Interviewer: The target is a 4'-phosphopantetheinyl transferase superfamily protein from Riemerella.

Target sequence: MPLYKELSFGTTAILIWKHHKTDDIPILEAVSLDDLDSKPIINPKKIIEKKMIKAMLQSVLPNHQLKHYTDGSPFVEIPSTHISISHSYPFAVLAVSNKKIGVDIEKISDRILKLKDKFLSPEEKEWLSPKDDTEQLTEIWCIKESLYKIHPEKFWSLKKYYQVMPYTNKNTSPISCKVLNNGQTTHYNAKIEHIEDYILSVVTA

Starting nanobody, numbered sequentially: EVQLVESGGGVVQPGGSLRLSCVASRIVQYPSFRAWYRQTPGNQRDWLATIFSKHLTFYADSVKGRFTVSRDNAKNTVYLQMNSLRPEDTALYYCRDGEYYYWGQGTLVTVSS

Predicted starting complex, target first:
């Protein structure tokens, strides 16, 4: 089934597709990945994920091509229209909005424990429980990836430039988050959705 | 699973109006996007408009300002309001979503004097 779920908030639509190996064959065979030819990609799951994103865009905006800025950020040539893309097999996520957005989807796994010191700020370590919470760590990682996508400038350190503020009741309230650069602070709002054992983060201004 | 049925086509004079309907066979818990297309004989289907589950809408340049897509989620229905109709709008009109691999029968719109 091509569409797992559509989420909506404000002027943002979030399309989620879960890959079905047999049912999706006709759709995915029709999709060209010409933009993949710059480097060989041998991972079948990544090929499927990119085809799913292209197919979703073709379903909702057929006359418009997926394009990329030099920094790799995706766009369509429609005035006042913004997109954001994320995939984590079997899921592909396409966000469409009239405002800037960033989305990210990540599987909850213990691998996040090996990464926490690379992406947590000192401020985040102060309010987080000393007992590791794999789900919450995955949420913070996901929000920071979404902040990277929405913010015009791309900074190399998730630890140094991106911060998630303390939160509770994440399903009913926006999570405050921000990007820090040279004494300047840009504020954003994040929403977390649980999609099976995956975390979906949606960041808006 | 869910079946989409187009209706509301007919014969209208140039400058006239019609409203097409796209009805889902069951109430869905999570409404999804729908898109309108049209096709003339011997041509590919042309995309006209997309409406997401809420207010976000997009239109092809050829119909922007004349056509309006709307929805009533309580009735599982999407509408295409077509105003200022022209002879070149004569076509078979289709509705679809992302869950179907097939085109329905469509609804015929004829604009003639």
């Amino acid at each position: 089934m091509p569409l797992y779920k559509e989420l909506s908030f404000g002027t943002t639509a979030i399309l989620i597709w879960k890959h079905h190996k047999t049912d999706d064959i006709p759709i995915l065979e029709a999709v060209s990945l010409d933009d993949l030819d710059s480097k060989p990609i041998i991972n079948p799951k990544k090929i499927i994920e990119k085809k799913m994103i292209k197919a979703m865009l073709q379903s909702v905006l057929p006359n418009h091509q997926l394009k990329h800025y030099t920094d790799g950020s995706p766009f369509v040539e429609i005035p006042s229209t913004h997109i954001s893309i994320s995939h984590s097999y079997p899921f592909a996520v396409l966000a469409v909005s009239n405002k800037k957005i960033g989305v990210d989807i990540e599987k909850i796994s213990d691998r996040i424990l090996k990464l926490k010191d690379k992406f947590l700020s000192p401020e985040e370590k102060e309010w987080l429980s000393p007992k590791d919470d794999t789900e919450q760590l995955t949420e913070i990682w996901c929000i920071k990836e979404s902040l990277y996508k929405i913010h015009p400038e791309k900074f190399w350190s998730l630890k140094k430039y991106y911060q998630v503020m303390p939160y509770t009741n994440k399903n009913t309230s926006p999570i405050s988050c921000k990007v820090l650069n040279n004494g300047q602070t840009t504020h954003y709002n994040a929403k977390i959705e649980h999609i099976e054992d995956y975390i979906l983060s949606v960041v808006t201004a | 699973e869910v079946q989409l049925v187009e209706s509301g086509g007919g014969v209208v004079q140039p400058g006239g109006s019609l409203r097409l309907s796209c009805v889902a066979s069951r109430i869905v818990q999570y409404p999804s996007f729908r898109a309108w297309y049209r096709q003339t004989p011997g041509n590919q289907r042309d995309w006209l408009a997309t409406i997401f589950s809420k207010h976000l809408t997009f239109y092809a340049d050829s119909v922007k300002g004349r056509f309006t897509v709307s929805r009533d989620n309580a009735k599982n229905t999407v509408y295409l309001q077509m105003n200022s109709l022209r002879p070149e709008d004569t076509a078979l009109y289709y509705c679809r979503d992302g869950e179907y691999y097939y085109w329905g029968q469509g609804t015929l719109v004829t604009v003639s004097s």

Designer: All structures and binding effects here come from computation, not measurement.

Interviewer: What does G98V do in the binder's CDR3?

Designer: G98 only grazes target P2. The swap is predicted to impair binding severely. Valine reaches target S59 and V60, but the nanobody shifts, and its F33 loses L3 and S59. The added side chain probably doesn't fit the original arrangement.

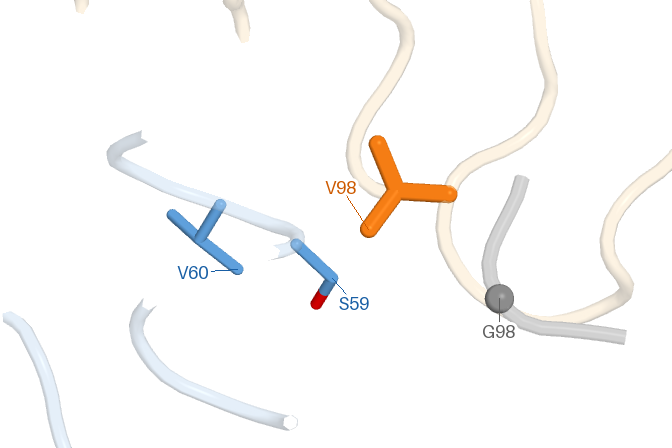
G98V with target S59 and V60; close-ups show old side chains in gray, new ones in orange and target residues in blue. Dashes in these pictures mark polar contacts in a single prediction; only those that persist from model to model count as bonds in the text.

Interviewer: And S53A, in CDR2?

Designer: S53 hydrogen-bonds to target E6 and S8, and its backbone also bonds to E6. Predicted affinity decreases sharply, with no reliable placement for the binder. In this sequence, the serine hydroxyl may be needed to secure the loop.

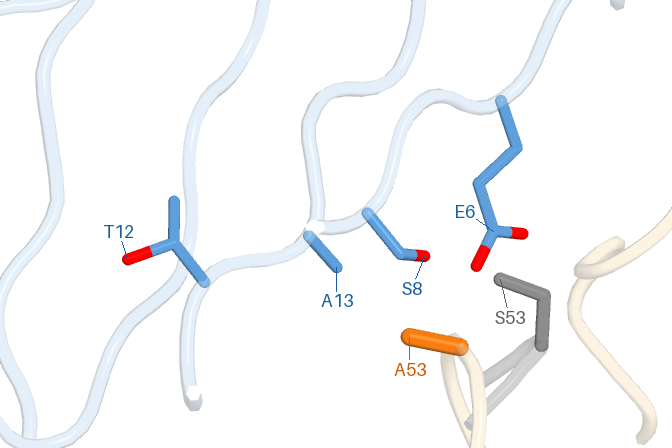
S53A laid onto the earlier design's pose, with target E6, S8, T12 and A13.

Interviewer: What about its neighbor, with F52V?

Designer: F52 lies against target E6 and the hydrophobic A13, L15, V60 and V96. The swap is expected to reduce affinity greatly. Valine keeps only A13, and binder S53 loses its bonds to E6. The ring likely spans a patch too wide for valine.

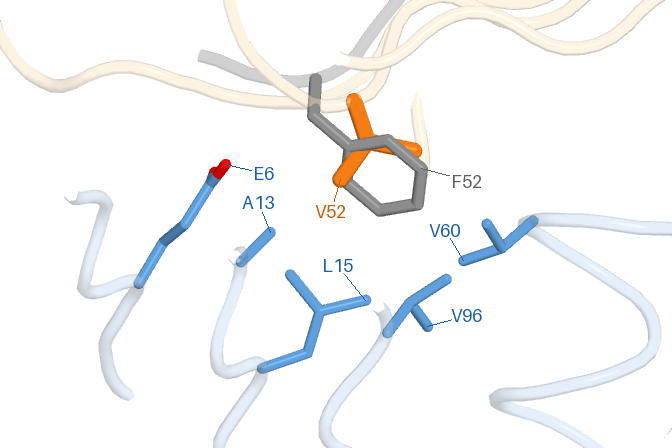
F52V with target E6, A13, L15, V60 and V96.

Interviewer: How does F33A fare in CDR1?

Designer: F33 rests on target L3, S59 and V60, while its backbone hydrogen-bonds to E6. Alanine is predicted to diminish binding drastically. No dependable complex emerges, which suggests the ring is a hydrophobic anchor.

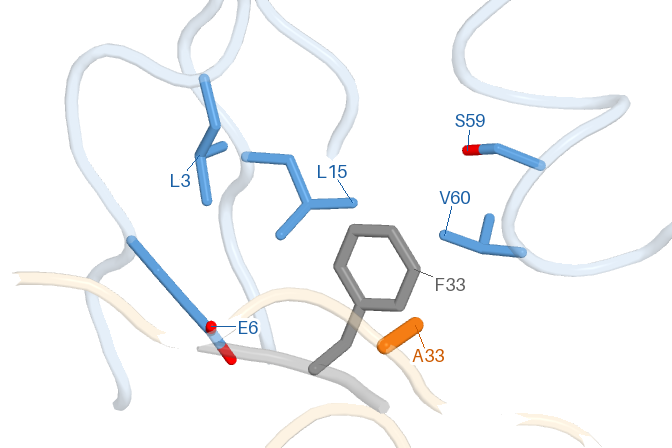
F33A with target L3, E6, L15, S59 and V60.

Interviewer: What happens with T50W+K54Q, both in CDR2?

Designer: T50 touches target V60 and hydrogen-bonds to its backbone, and K54 leans on target S8. Predicted affinity decreases steeply, and the binder's position becomes uncertain. Tryptophan may crowd V60, but the two swaps can't be separated.

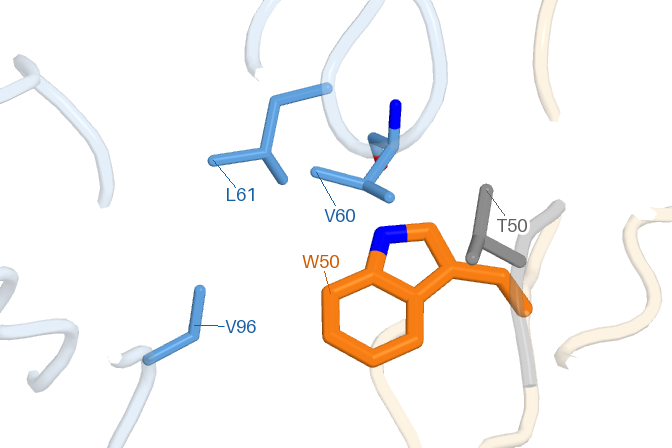
T50W with target V60, L61 and V96.

Interviewer: And F58W+Y101F?

Designer: F58, in CDR2, covers target L61, I78, T81 and V96, while Y101, in CDR3, touches target I27. The pair is predicted to impair binding heavily. F101 keeps I27 and W58 hydrogen-bonds to T81, but binder F33 and S53 lose their backbone bonds to E6. The larger ring may dislodge them, though this variant doesn't isolate it. The starting design remains the running best.

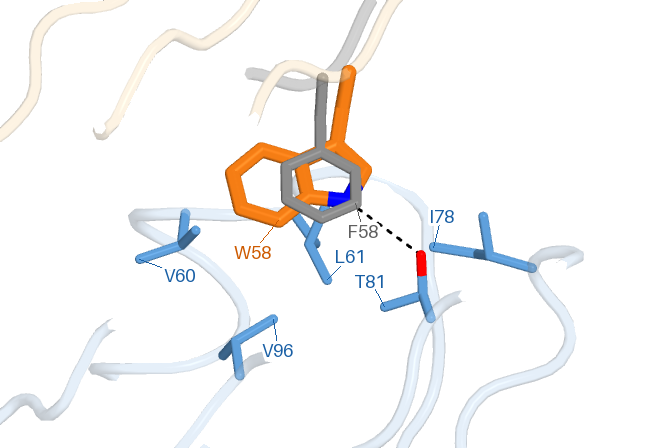
F58W with target V60, L61, I78, T81 and V96.

Interviewer: What does K54S do?

Designer: It replaces the lysine resting on target S8, and it is expected to enhance affinity. S54 hydrogen-bonds through its backbone to S8, sits against target T11 and bonds to that residue's backbone. A short polar side chain probably lets CDR2 settle against this target loop. This variant becomes the running best.

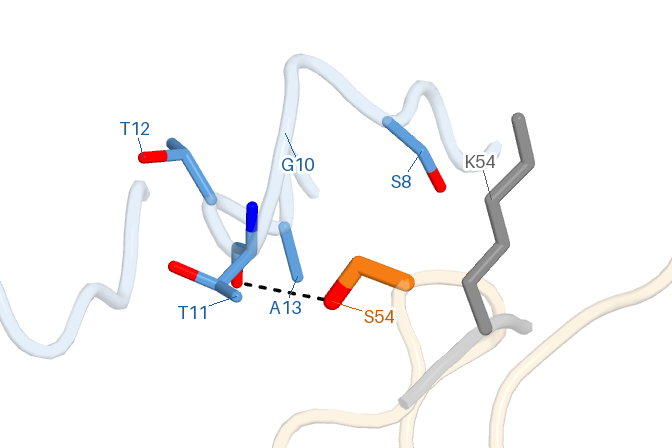
K54S with target S8, G10, T11, T12 and A13.

Interviewer: On that background, how about F33Y+T50M?

Designer: F33 contacts target L3, E6, S59 and V60, and T50 bonds to V60's backbone. Together the swaps are expected to reduce affinity substantially. Tyrosine preserves the ring's contacts, while methionine touches V60 without the hydrogen bond. Losing that bond could matter, as could burying a hydroxyl at 33.

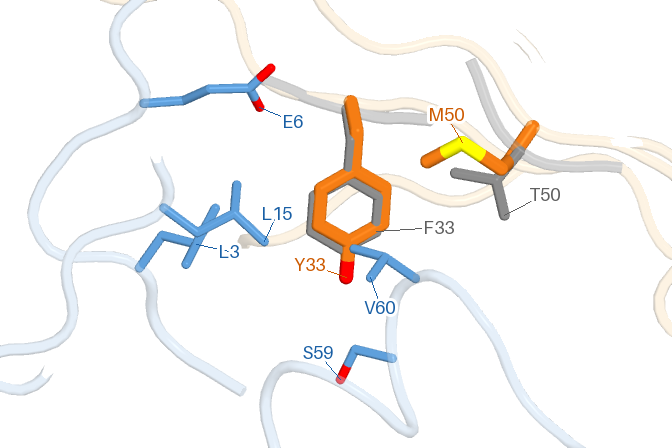
F33Y+T50M with target L3, E6, L15, S59 and V60.

Interviewer: What about F58V?

Designer: F58 still covers target L61, I78, T81 and V96. With valine, predicted affinity is essentially unchanged, so the running best stands. V58 holds L61 and I78, while binder F33 gains target L15 and binder Y37 regains P62. A smaller hydrophobic group apparently suffices here.

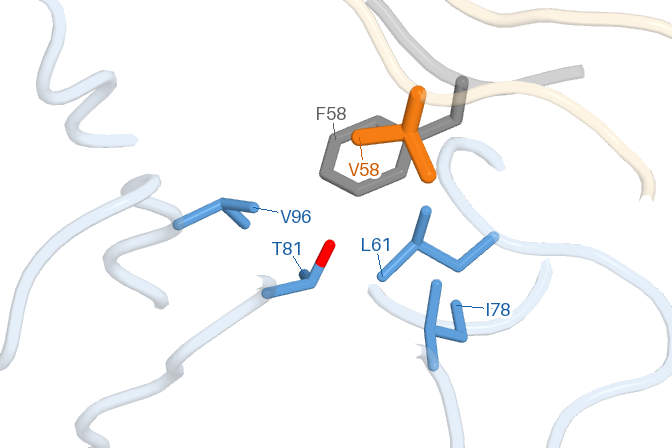
F58V with target L61, I78, T81 and V96.

Interviewer: And Y101L?

Designer: Y101 now touches target M1, P2 and I27. Predicted binding stays about level, and the swap isn't kept. Leucine makes no lasting contact, while binder E99 picks up P2. The tyrosine's contacts seem to contribute little.

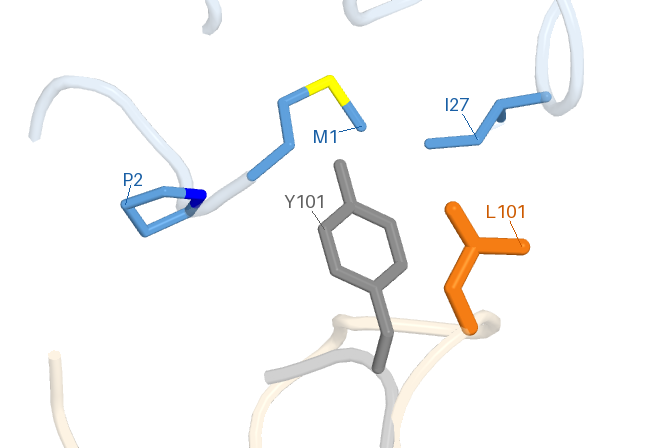
Y101L with target M1, P2 and I27.

Interviewer: What does F58W do by itself?

Designer: It enlarges the ring lying on target L61, I78, T81 and V96. Predicted affinity decreases markedly. Tryptophan bonds to T81 and reaches S97, but leaves I78, and binder S54 loses its hold on S8 and T11. The bulk likely pushes CDR2 out of position, outweighing the new bond.

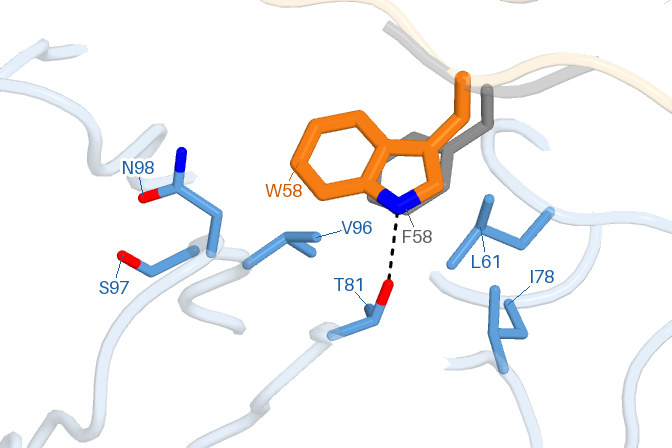
F58W with target L61, I78, T81, V96, S97 and N98.

Interviewer: What about S53A+E99M?

Designer: S53 hydrogen-bonds to target E6 and S8, while E99, in CDR3, only brushes target M1 and L3. The combination is predicted to boost binding and becomes the running best. A53 keeps the backbone bond to E6, binder S32 adds a hydrogen bond there, and M99 nestles against target L3 and Y4.

Methionine plausibly suits those nonpolar side chains better than a charged glutamate. S53A alone was predicted to be very damaging in the starting design, so S54 or M99 may now make the hydroxyl dispensable. Neither swap can take sole credit.

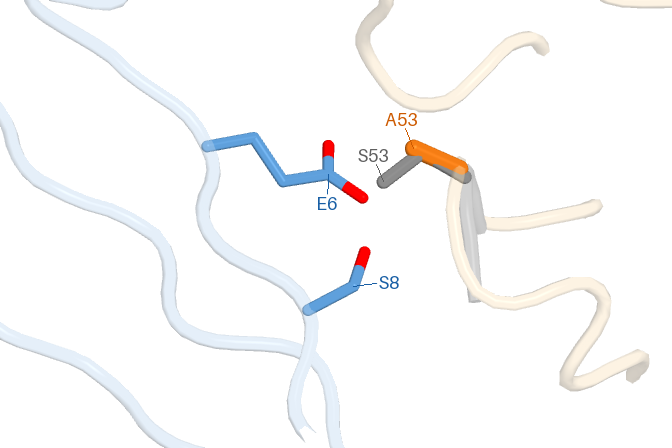
S53A with target E6 and S8.

Interviewer: From there, how does S32R+F52Y fare?

Designer: S32, in CDR1, bonds to target E6, and F52 covers target A13, L15, V60 and V96. The pair is predicted to diminish binding greatly. Arginine hardly meets E6 despite its opposite charge, tyrosine loses V96, and binder G98 loses a backbone bond with target L3. A hydroxyl may suit the hydrophobic patch poorly, but either swap could be responsible.

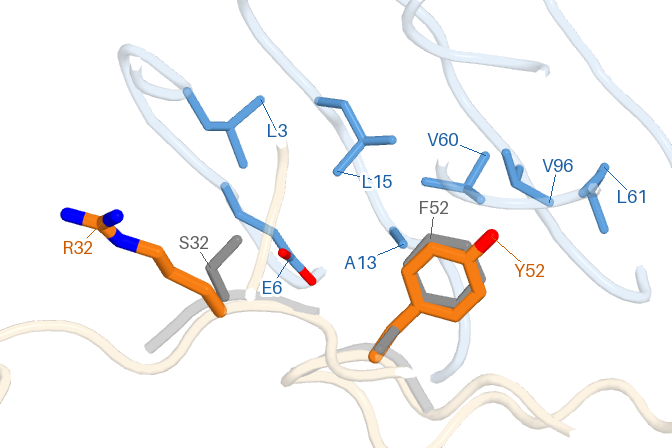
S32R+F52Y with target L3, E6, A13, L15, V60, L61 and V96.

Interviewer: And F58Y?

Designer: F58 again starts against target L61, I78, T81 and V96. Predicted affinity hardly moves, and phenylalanine stays. Tyrosine retains those contacts and bonds to T81, perhaps merely replacing a bond that water would supply.

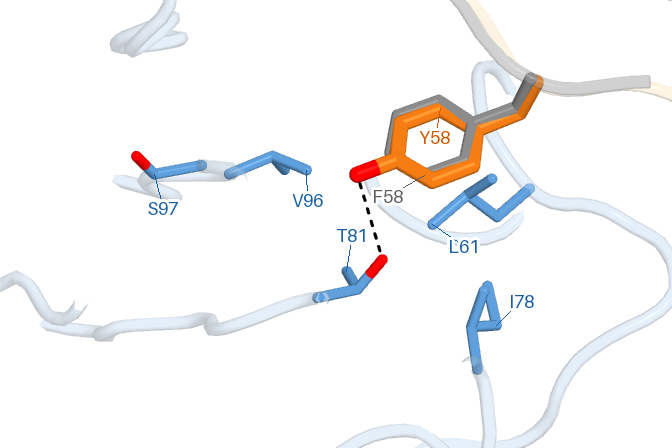
F58Y with target L61, I78, T81, V96 and S97.

Interviewer: What happens with T50F+F52M?

Designer: T50 bonds to the backbone of target V60, beside F52 on A13, L15, V60 and V96. These swaps are expected to reduce affinity by a wide margin. The binder shifts: F50 touches A13 and V60 without the bond, and M52 loses V60 and V96. Moving the ring to 50 seems not to reproduce the fit, though each swap's share is unknown.

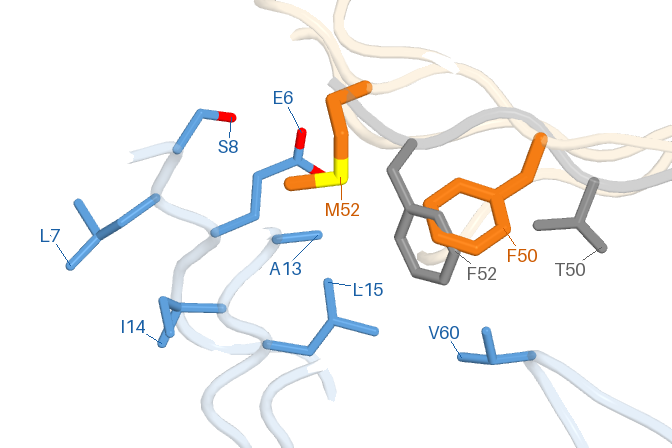
T50F+F52M with target E6, L7, S8, A13, I14, L15 and V60.

Interviewer: And M99Y+Y101S?

Designer: M99 lies against target L3 and Y4, and Y101 touches M1. Predicted binding is about the same, so neither swap is kept. Y99 holds only L3, S101 makes no persistent contact, and binder S32 loses its bond to E6. This edge of the interface appears forgiving.

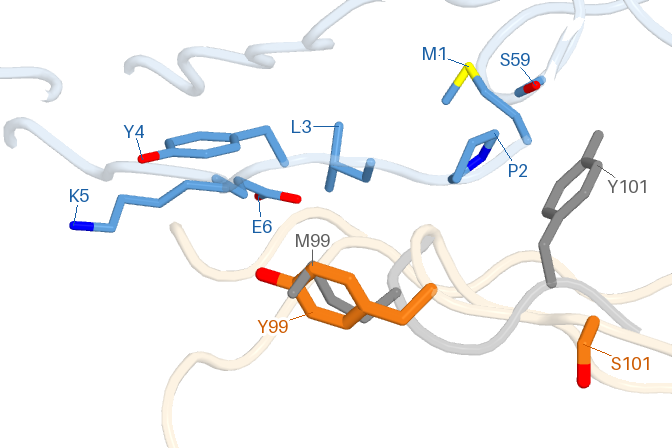
M99Y+Y101S with target M1, P2, L3, Y4, K5, E6 and S59.

Interviewer: Which design is best overall?

Designer: The one carrying S53A+K54S+E99M. It is predicted to improve binding greatly over the start, and its interface is modelled with confidence.

Final sequence: EVQLVESGGGVVQPGGSLRLSCVASRIVQYPSFRAWYRQTPGNQRDWLATIFASHLTFYADSVKGRFTVSRDNAKNTVYLQMNSLRPEDTALYYCRDGMYYYWGQGTLVTVSS

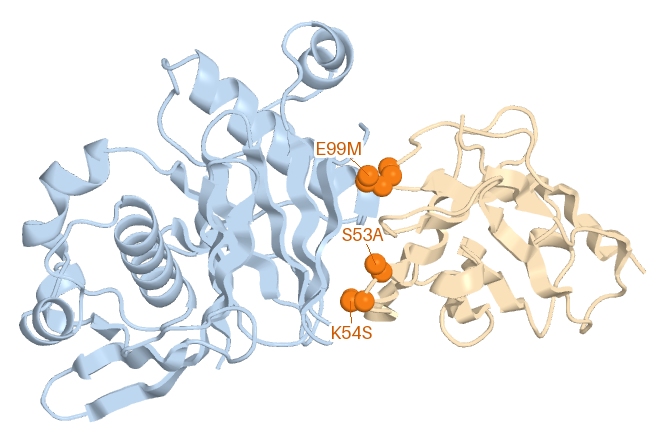
The final complex, with the target in pale blue, the binder in pale orange and side chains that differ from the start as orange spheres.

Interviewer: What does this target want from a binder?

Designer: The predictions favor phenylalanines at binder positions 33 and 52, covering the hydrophobic surface around target L3, A13, L15, V60 and V96. They favor hydrogen bonds around that core: T50 to V60's backbone, the backbones of 33 and 53 to E6, and a small serine at 54 to S8 and T11. In CDR3, they favor glycine at 98 and methionine at 99 beside target L3, although methionine's benefit appears only together with A53.

Binder position 58 accepts valine, phenylalanine or tyrosine against target L61 and I78, and 101 tolerates leucine or, alongside Y99, serine. The predictions argue against shrinking the rings at 33 or 52, adding valine at 98, putting tryptophan at 58, or removing the hydroxyl at 53 without supporting changes. Larger residues at 50 also look risky, though they appear only in pairs of swaps.